The binder covered a surface of large ribosomal subunit protein bL9, from unclassified Candidatus Melainabacteria, made up of a short helical stretch, the end of a strand and neighbouring loops, all near the start of the chain. All structures were computed, and each statement about binding came from a prediction of interface quality, with nothing measured.

Target sequence, possibly a single domain: MPNVKVLLNEQIEKLGNVGEVVSVKPGYARNYLLPQNLAVIPTPGEIKRIQKKKELLEKQYQEERTKAEEIGKKLTEIGQIEIAAESGEAGKLFGSITAKDIAEKISDELGIPFERKQIILKKSLNELGEYDIKLKLHNEITAQIKLVIKKVE

Starting minibinder, 67 residues: RDELIERFVERLMSAESADELESYLRAAARDGVLDEVSDRYFRRRAARGEGPLPKDEQNAFAEVQSQ

Predicted structure:
Amino acid sequence: MPNVKVLLNEQIEKLGNVGEVVSVKPGYARNYLLPQNLAVIPTPGEIKRIQKKKELLEKQYQEERTKAEEIGKKLTEIGQIEIAAESGEAGKLFGSITAKDIAEKISDELGIPFERKQIILKKSLNELGEYDIKLKLHNEITAQIKLVIKKVE
Amino acid sequence: RDELIERFVERLMSAESADELESYLRAAARDGVLDEVSDRYFRRRAARGEGPLPKDEQNAFAEVQSQ
């Protein structure tokens, strides 16, 4: 039987991307792609629906990126954050400063929630001093801020 | 002929890797029975309540079926 055309509802690496019309064997379409909702019959209505789906997803991605860029700009304007901590001899902290502590301080400064997983920190900080802390704002956007750990007075 | 198609379906059902699956699919294509083999294979999977294929197997099917 001749191939049939279907409109992809999801990306399939070896066939194509969402919204592409592809030519496939009829048994494959009838018994796999269509029942699994991986593709649909390319009617004008379905083509329009899937184009709107693509546009919405692209718009959402750009909005998320724009928000991350704005946060990065605010971090640059702040320049640094300070955390006061109790310390003993030679500037050693009694406890440590964790990614959670840093995220909480940044959240307070920006007035928006920041999560510990957004803080790129290999180990807790246990000494007074200045540190460069990297932050993940988006999957392709990172920022850096200076953290000053100083002795509580 | 039906026996040939059934042998390919059995091989597809028993394949242990995407590479084996692709190899059997290409052999079915060379013997001119790919569409009927695929139709019966997926109907059998549906009867068992099986969902979408693992991604590497889905890609193997997609590559052969689109040609």

Each variant was compared with the template, the best design up to that point. Substituted residues always belonged to the binder, and their contact partners to the target.

The first variant carried p.Ala62Arg in helix 4. The starting design could not be placed reliably on the target, so Ala62 had no known partner. Computed binding went down. The variant's placement was also uncertain, leaving no contacts to explain the drop.

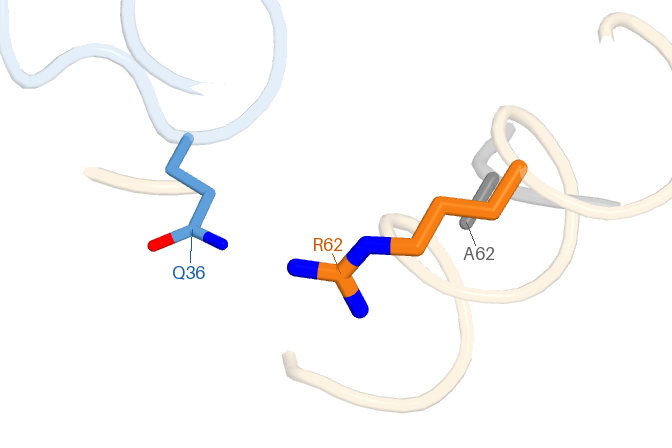
p.Ala62Arg near target Gln36, with the old binder laid onto the new pose, the old side chain gray, the new one orange and target residues blue. The close-ups each come from a single predicted structure, whose polar contacts are dashed; only those that persist from model to model count as bonds in the text.

Next came p.Asn59Tyr, p.Phe61Asp, p.Gln65Trp and p.Ser66Gln, all at helix 4 positions without established partners. The set was predicted to diminish binding. Again no dependable arrangement emerged, and the cause stayed unclear.

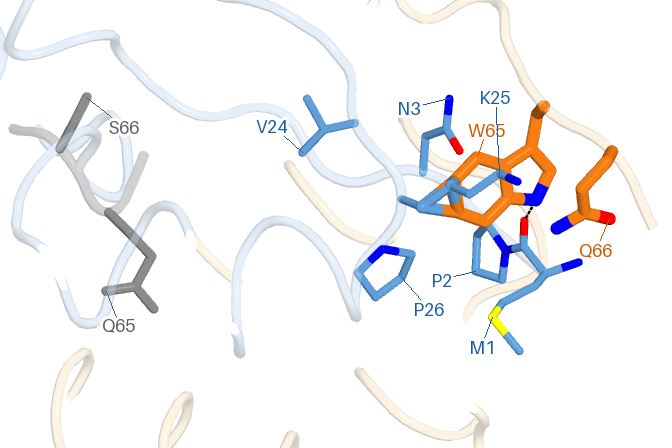
p.Gln65Trp and p.Ser66Gln near target Val24, Lys25 and Pro26, with the old binder laid onto the new pose.

p.Asp35Glu and p.Asp39Thr in helix 3 were combined with p.Ser66Thr in helix 4, still without known contacts for the old residues. This variant was predicted to stabilize the complex and became the template. It had a defined position, with Glu35 hydrogen-bonded to the backbone of target Gly27, while Thr39 grazed Gly27 and Asn31 and Thr66 made only faint contacts. Glutamate's extra reach may have helped, though no substitution was tested alone.

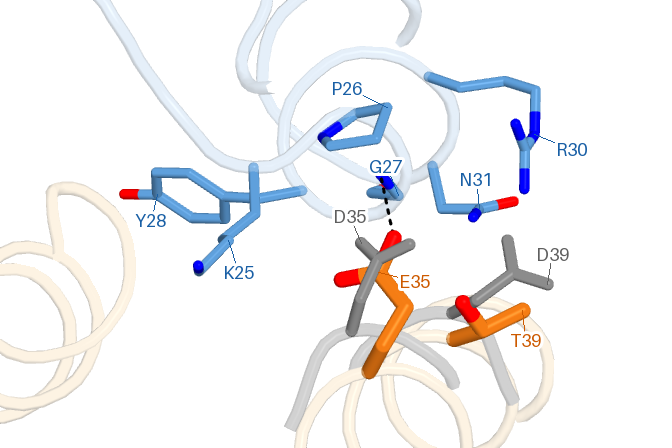
p.Asp35Glu and p.Asp39Thr beside target Gly27, Arg30 and Asn31.

The following variant combined p.Glu50Lys and p.Leu53Phe, in the loop after helix 3, with p.Gln58Leu and p.Asn59Arg. The backbones of Glu50 and Leu53 had hydrogen-bonded to target Gln36 and Tyr32, respectively, and Leu53 had rested against that tyrosine. Gln58 had touched Ile12 and bonded to Tyr32, while Asn59 had bonded to Glu13 and touched Lys14. Computed binding fell sharply. The binder lost its defined position, perhaps partly because leucine could not replace glutamine's side-chain hydrogen bond.

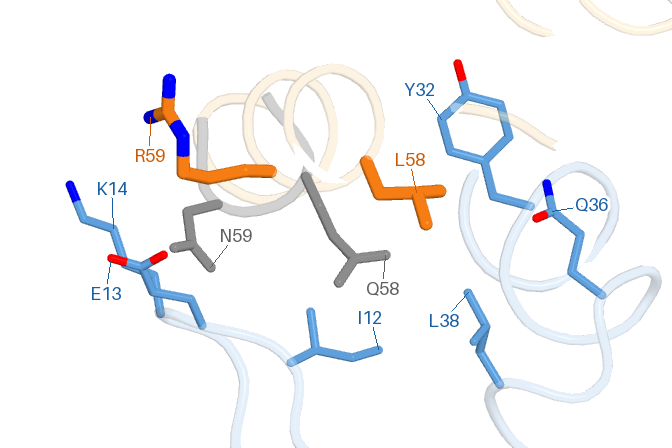
p.Gln58Leu and p.Asn59Arg near target Ile12, Glu13, Lys14 and Tyr32.

p.Arg43Tyr, p.Leu53Ile and p.Ala62Met altered residues that had, in order, hydrogen-bonded to target Asn31, lain against Tyr32 and touched Leu15. They were predicted to destabilize the complex greatly. No reliable placement remained. Methionine may have been too large for the space alanine had occupied, but the other substitutions could also have been responsible.

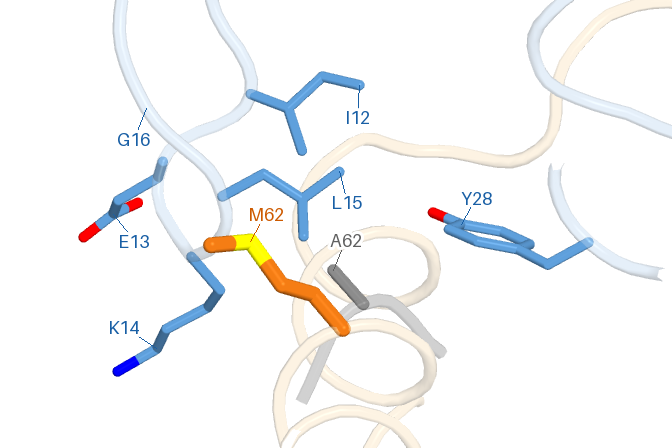
p.Ala62Met near target Lys14 and Leu15, with the variant laid onto the earlier design's pose.

Another variant joined p.Glu35Tyr, p.Phe42Met, p.Arg43Gln and p.Ala62Glu. Glu35 and Arg43 had hydrogen-bonded to target Gly27 and Asn31, Phe42 had nestled among Tyr28, Asn31 and Tyr32, and Ala62 had met Leu15. Computed binding went far down. The complex could not be modelled with confidence, possibly because the aromatic ring facing the tyrosines and the carboxylate facing Gly27 were removed together.

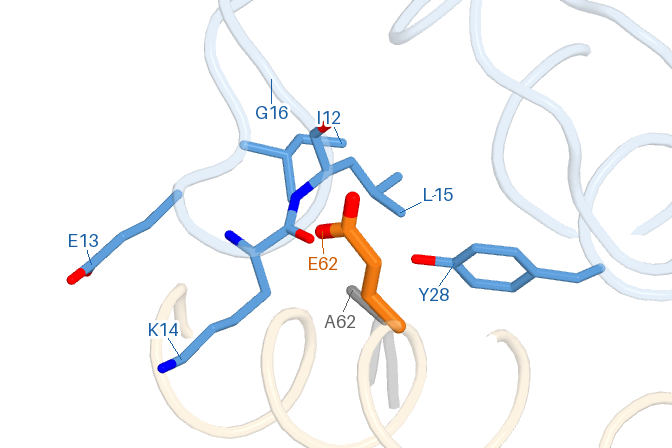
p.Ala62Glu near target Lys14 and Leu15, with the variant laid onto the earlier design's pose.

The single substitution p.Pro52Arg replaced a loop residue that had leaned on target Gln36. It was predicted to boost binding and was carried forward. Arg52 formed a salt bridge with Glu10, hydrogen-bonded to the Gln36 backbone and lay along Gln36 and Leu38. Elsewhere, binder Glu35 gained contact with target Pro26, and binder Phe61 with target Tyr28. A long, positive side chain probably suited this edge because it could cross the leucine and reach polar groups beyond proline's range.

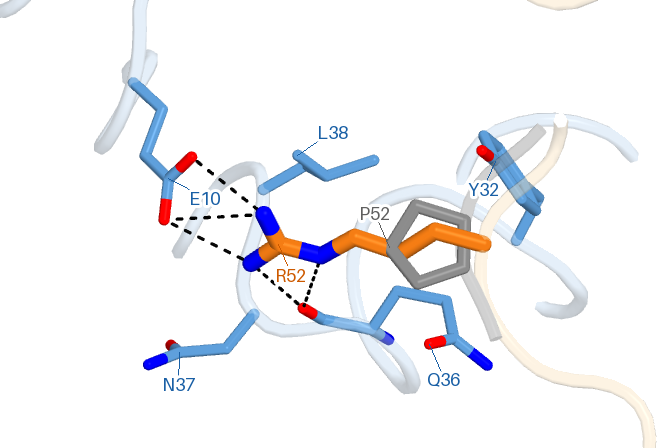
p.Pro52Arg with target Glu10, Gln36 and Leu38.

p.Phe42Thr, p.Arg52Tyr, p.Gln65Trp and p.Gln67Glu were then made together. Phe42 had faced the target tyrosines and Arg52 had paired with Glu10. Gln65 had lain against Lys25 and Tyr28, and the backbones of Gln65 and Gln67 had both bonded to Lys25. A large loss of binding was predicted. The binder had no dependable placement, plausibly because threonine covered less surface than phenylalanine and tyrosine lacked arginine's charge.

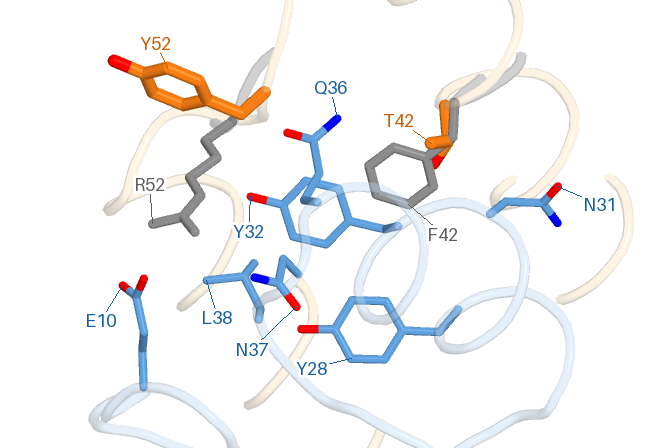
p.Arg52Tyr and p.Phe42Thr near target Glu10, Tyr28, Tyr32 and Gln36, with the variant laid onto the earlier design's pose.

The next set was p.Thr39Asp, p.Gln58Glu, p.Phe61His and p.Gln65Phe. Thr39 had brushed target Gly27 and Asn31, Gln58 had met Ile12 and Tyr32, Phe61 had touched Tyr28, and Gln65 had touched Lys25 and Tyr28. The model indicated a strongly destabilized complex. Yet Asp39 gained a salt bridge with Arg30 and a hydrogen bond to Asn31, and the other new residues kept most of the old contacts. Binder Arg52 no longer lay along target Gln36, but these changes did not readily explain so large a decline.

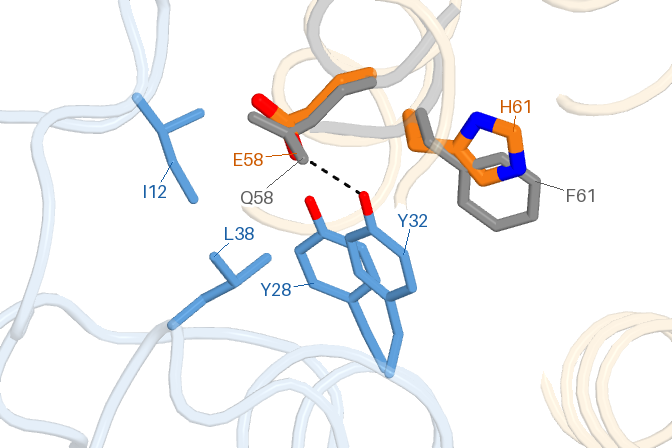
p.Gln58Glu and p.Phe61His near target Ile12, Tyr28 and Tyr32.

p.Leu53Arg was tested alone, at the loop position whose side chain and backbone had both engaged target Tyr32. Computed binding dropped steeply. The binder's position became uncertain. Since the backbone bonding groups were still available, the likelier problem was exchanging a compact, nonpolar side chain for a long, charged one beside the ring.

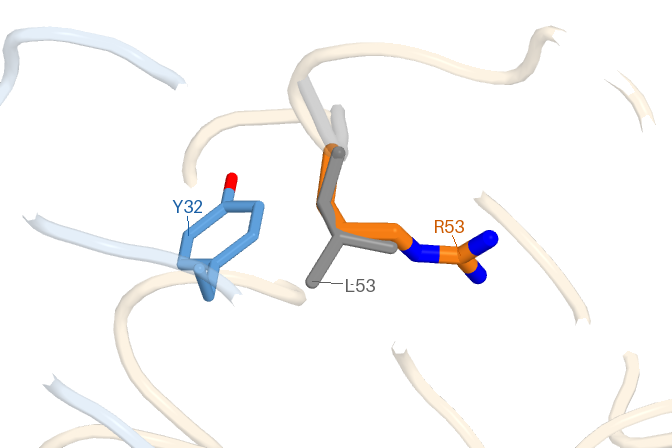
p.Leu53Arg beside target Tyr32.

A further variant held p.Glu35Asp, p.Arg43Glu, p.Arg52Ile and p.Gln65Phe. Glu35 had engaged target Pro26 and Gly27, Arg43 had only skimmed Asn31, Arg52 had met Glu10, Gln36 and Leu38, and Gln65 had met Lys25 and Tyr28. The combination was predicted to diminish binding. Asp35 merely grazed Lys25, Glu43 had no lasting partner, and Phe65 kept the old contacts. Ile52 still touched Gln36 and Leu38 but lacked the salt bridge and hydrogen bond. The polar links lost at positions 35 and 52 were plausible causes.

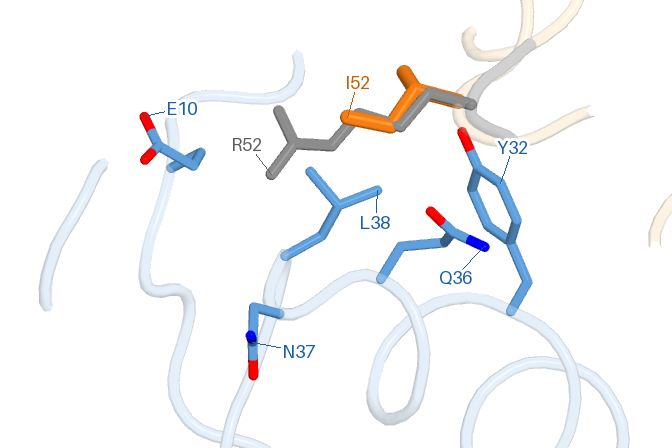
p.Arg52Ile near target Glu10, Gln36 and Leu38.

p.Gln65Met changed only the residue that had lain against target Lys25 and Tyr28 while sharing a backbone hydrogen bond with Lys25. Computed binding went up, and this variant became the template. Met65 preserved those contacts, and binder Ala62 gained one with target Lys14. Methionine's flexible, nonpolar chain probably suited the tyrosine ring and lysine's hydrocarbon stem better than an amide had.

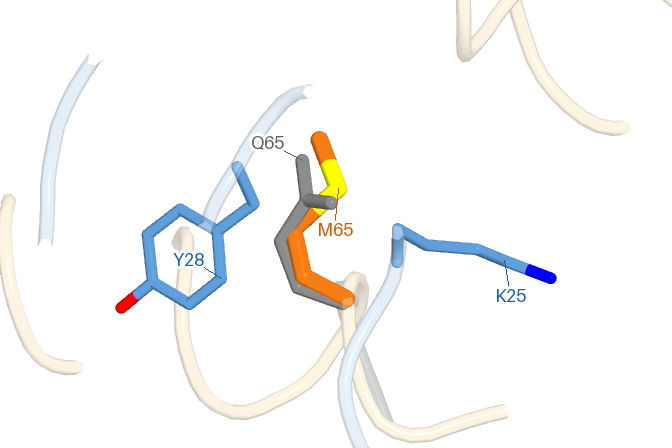
p.Gln65Met with target Lys25 and Tyr28.

p.Leu34Ser, p.Glu35Ile, p.Asn59Asp and p.Phe61Leu followed. Leu34 had brushed target Lys25, Glu35 had engaged Pro26 and Gly27, Asn59 had hydrogen-bonded to Glu13 and the Lys14 backbone, and Phe61 had touched Tyr28. Together they were predicted to destabilize the complex severely. No trustworthy arrangement was found. Isoleucine could not accept the bond from Gly27, and aspartate may have repelled Glu13.

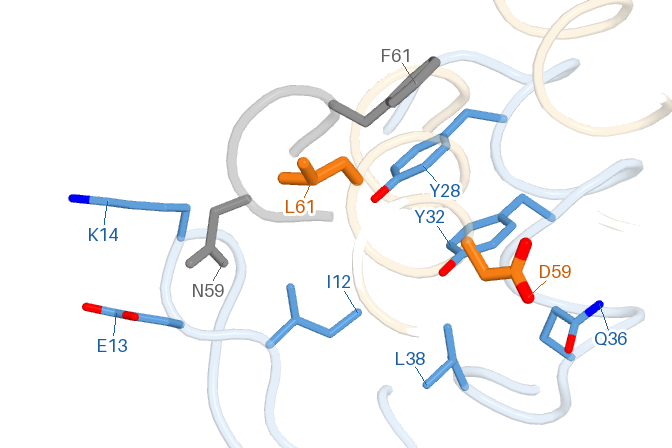
p.Asn59Asp and p.Phe61Leu near target Glu13, Lys14 and Tyr28, with the variant laid onto the earlier design's pose.

Smaller side chains were introduced by p.Phe42Ala, p.Arg43Ser, p.Phe61Ile and p.Glu63Ala. Both phenylalanines had touched target Tyr28, with Phe42 also meeting Asn31 and Tyr32. Arg43 had bonded to Asn31, and Glu63 had formed a salt bridge with Lys14. Computed binding declined markedly. Ala42 lost Tyr28, Ser43 had no stable partner, Ile61 touched both tyrosines, and Ala63 met Lys14 without the charge pair. The binder shifted, giving up the Glu35 and Leu53 hydrogen bonds, perhaps because smaller residues let it settle differently around target Tyr32.

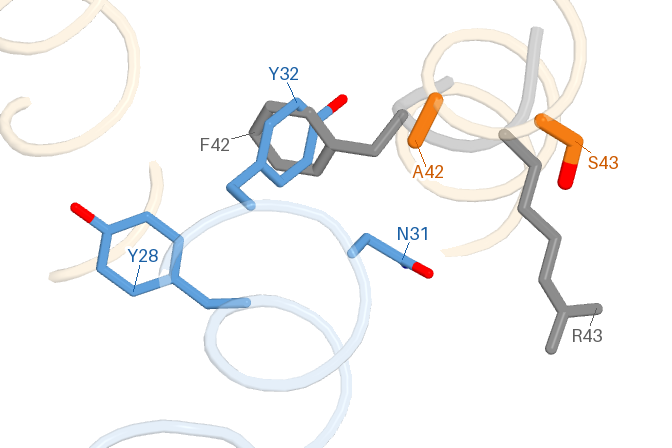
p.Phe42Ala and p.Arg43Ser facing target Tyr28, Asn31 and Tyr32.

In another variant, p.Arg52Gln, p.Gln58Pro, p.Ala62Val and p.Glu63Gly were combined. Arg52 and Glu63 had paired with target Glu10 and Lys14, Gln58 had engaged Ile12 and Tyr32, and Ala62 had touched Lys14. The prediction was for greatly diminished binding. The binder could not be positioned reliably. Neither salt bridge was possible any longer, and proline and glycine may also have weakened helix 4.

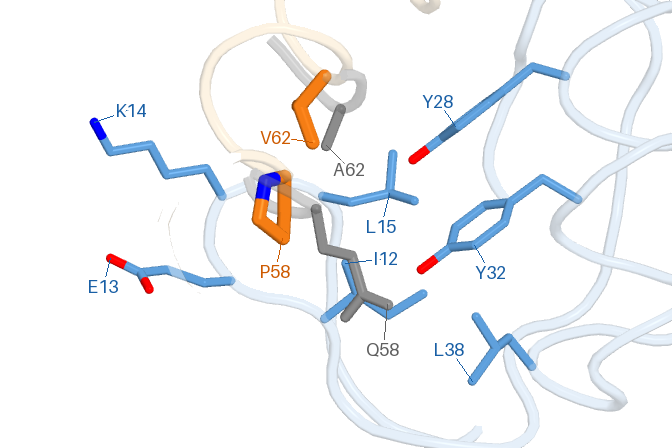
p.Ala62Val and p.Gln58Pro near target Ile12, Lys14, Leu15 and Tyr32.

p.Phe42Met, p.Arg43Lys and p.Leu53Ile kept broadly similar chemistry where Phe42 and Leu53 had both touched target Tyr32 and Arg43 had bonded to Asn31. Computed binding went down substantially. The arrangement was again uncertain, suggesting that shape mattered around Tyr32 as well as nonpolar character, although the individual effects were not separated.

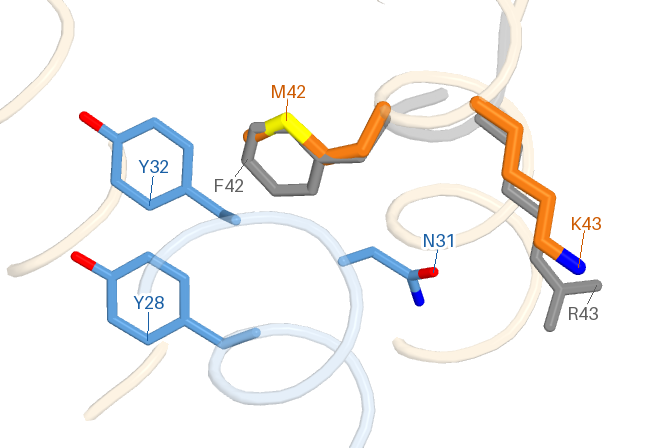
p.Phe42Met and p.Arg43Lys near target Tyr28, Asn31 and Tyr32.

p.Leu21Val in helix 2 accompanied p.Ser38Thr, p.Arg43Gln and p.Gln58Glu. Leu21 and Ser38 had lacked consistent partners, Arg43 had bonded to target Asn31, and Gln58 had touched Ile12 and Tyr32, hydrogen-bonding to the latter. The variant was predicted to stabilize the complex and was kept as the template. Val21 stayed out of contact, Thr38 reached Tyr28, Gln43 only skimmed Asn31, and Glu58 retained the Ile12 contact and Tyr32 bond. Binder Thr39 settled against target Asn31, and binder Arg52 bonded to the target Gln11 backbone as its Gln36 contacts rearranged. Threonine's added methyl may have helped, but the gain belonged to the set.

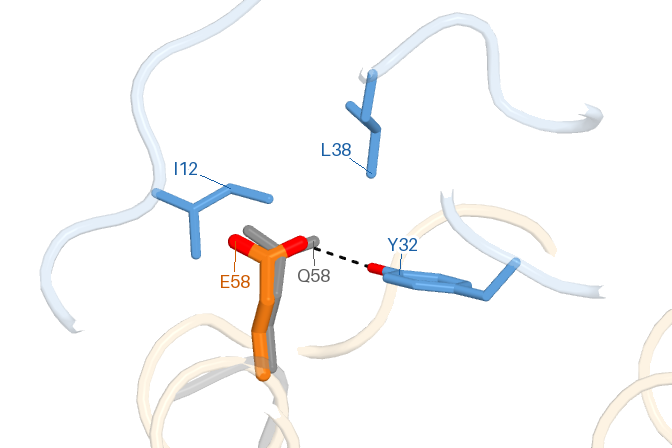
p.Gln58Glu with target Ile12, Tyr32 and Leu38.

Next, p.Thr38Gln, p.Lys55Arg, p.Glu58Val and p.Thr66Leu were applied. Thr38 had touched target Tyr28, Lys55 had formed a salt bridge with Glu13, Glu58 had engaged Ile12 and Tyr32, and Thr66 had hovered near Leu15, Ser23 and Val24. Computed binding plunged. No well-defined complex remained. Valine's inability to hydrogen-bond to Tyr32 was one possible cause, consistent with the earlier leucine and proline variants at position 58.

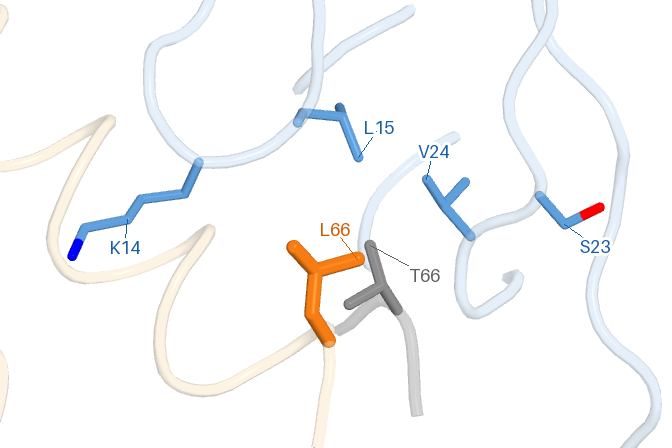
p.Thr66Leu near target Lys14, Leu15, Ser23 and Val24.

p.Leu34Phe, p.Gln43Ser, p.Leu53Lys and p.Phe61Trp were also combined. Leu34 and Gln43 had lightly touched target Lys25 and Asn31, while Leu53 and Phe61 had rested against Tyr32 and Tyr28. The set was predicted to diminish binding sharply. Phe34 leaned on Lys25, Ser43 bonded to Asn31 and Lys53 kept the Tyr32 contacts, but Trp61 scarcely reached Tyr28. Binder Thr38 lost that tyrosine, and binder Glu35 traded target Pro26 and Gly27 for a salt bridge with Lys25. Poorer coverage of the Pro26 to Tyr28 stretch may have outweighed the additions.

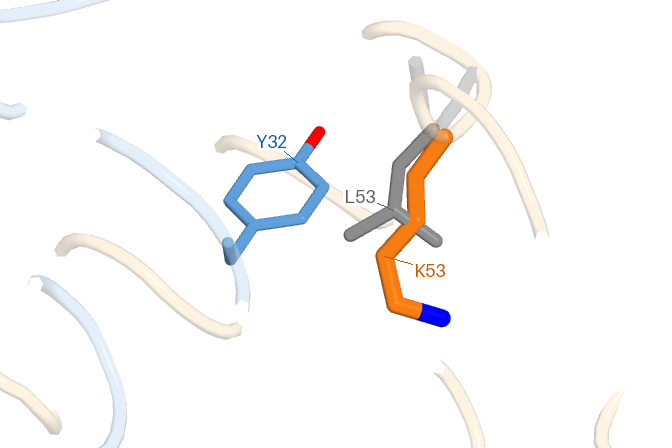
p.Leu53Lys beside target Tyr32.

The best design overall carried p.Leu21Val, p.Asp35Glu, p.Ser38Thr, p.Asp39Thr, p.Arg43Gln, p.Pro52Arg, p.Gln58Glu, p.Gln65Met and p.Ser66Thr. Its interface was modelled with confidence, and its predicted binding far exceeded that of the starting design.

Its sequence was: RDELIERFVERLMSAESADEVESYLRAAARDGVLEEVTTRYFQRRAARGEGRLPKDEENAFAEVMTQ

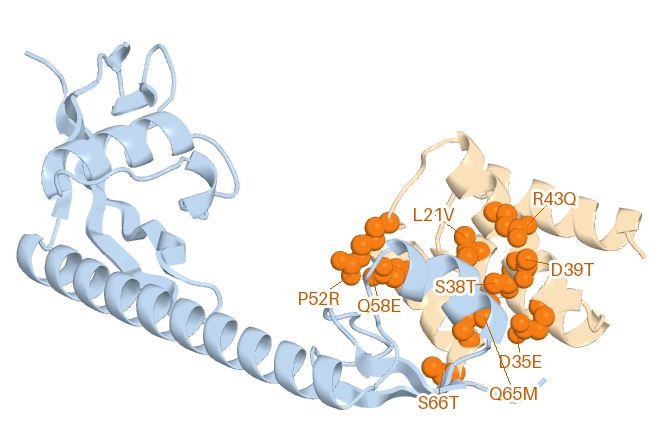
The whole final complex, with the target pale blue, the binder pale orange and side chains differing from the start shown as orange spheres.

The predictions favored a binder that covered target Tyr28 and Tyr32 with well-fitted, largely nonpolar side chains. Binder Thr38, Phe61 and the flexible Met65 met Tyr28, while the aromatic Phe42 and compact Leu53 met Tyr32. Glutamine or glutamate at binder position 58 supplied a hydrogen bond to Tyr32, and the binder backbone bonded to target Lys25, Tyr32 and Gln36.

Around that centre, the predictions favored polar residues of suitable reach. Binder Glu35 reached the target Gly27 backbone, Thr39 bonded to target Asn31, and a long, positive Arg52 lay over target Leu38 toward Glu10 and Gln11. Binder Lys55, Asn59 and Glu63 complemented target Glu13 and Lys14, with a small Ala62 alongside.

The clearest single results favored Arg52 and Met65 and argued against arginine at position 53. Evidence from combined substitutions, which was less certain, argued against replacing Phe42, Leu53 or Phe61, enlarging Ala62, shortening Glu35 or removing hydrogen bonding at position 58. A new salt bridge was not always enough to improve predicted binding.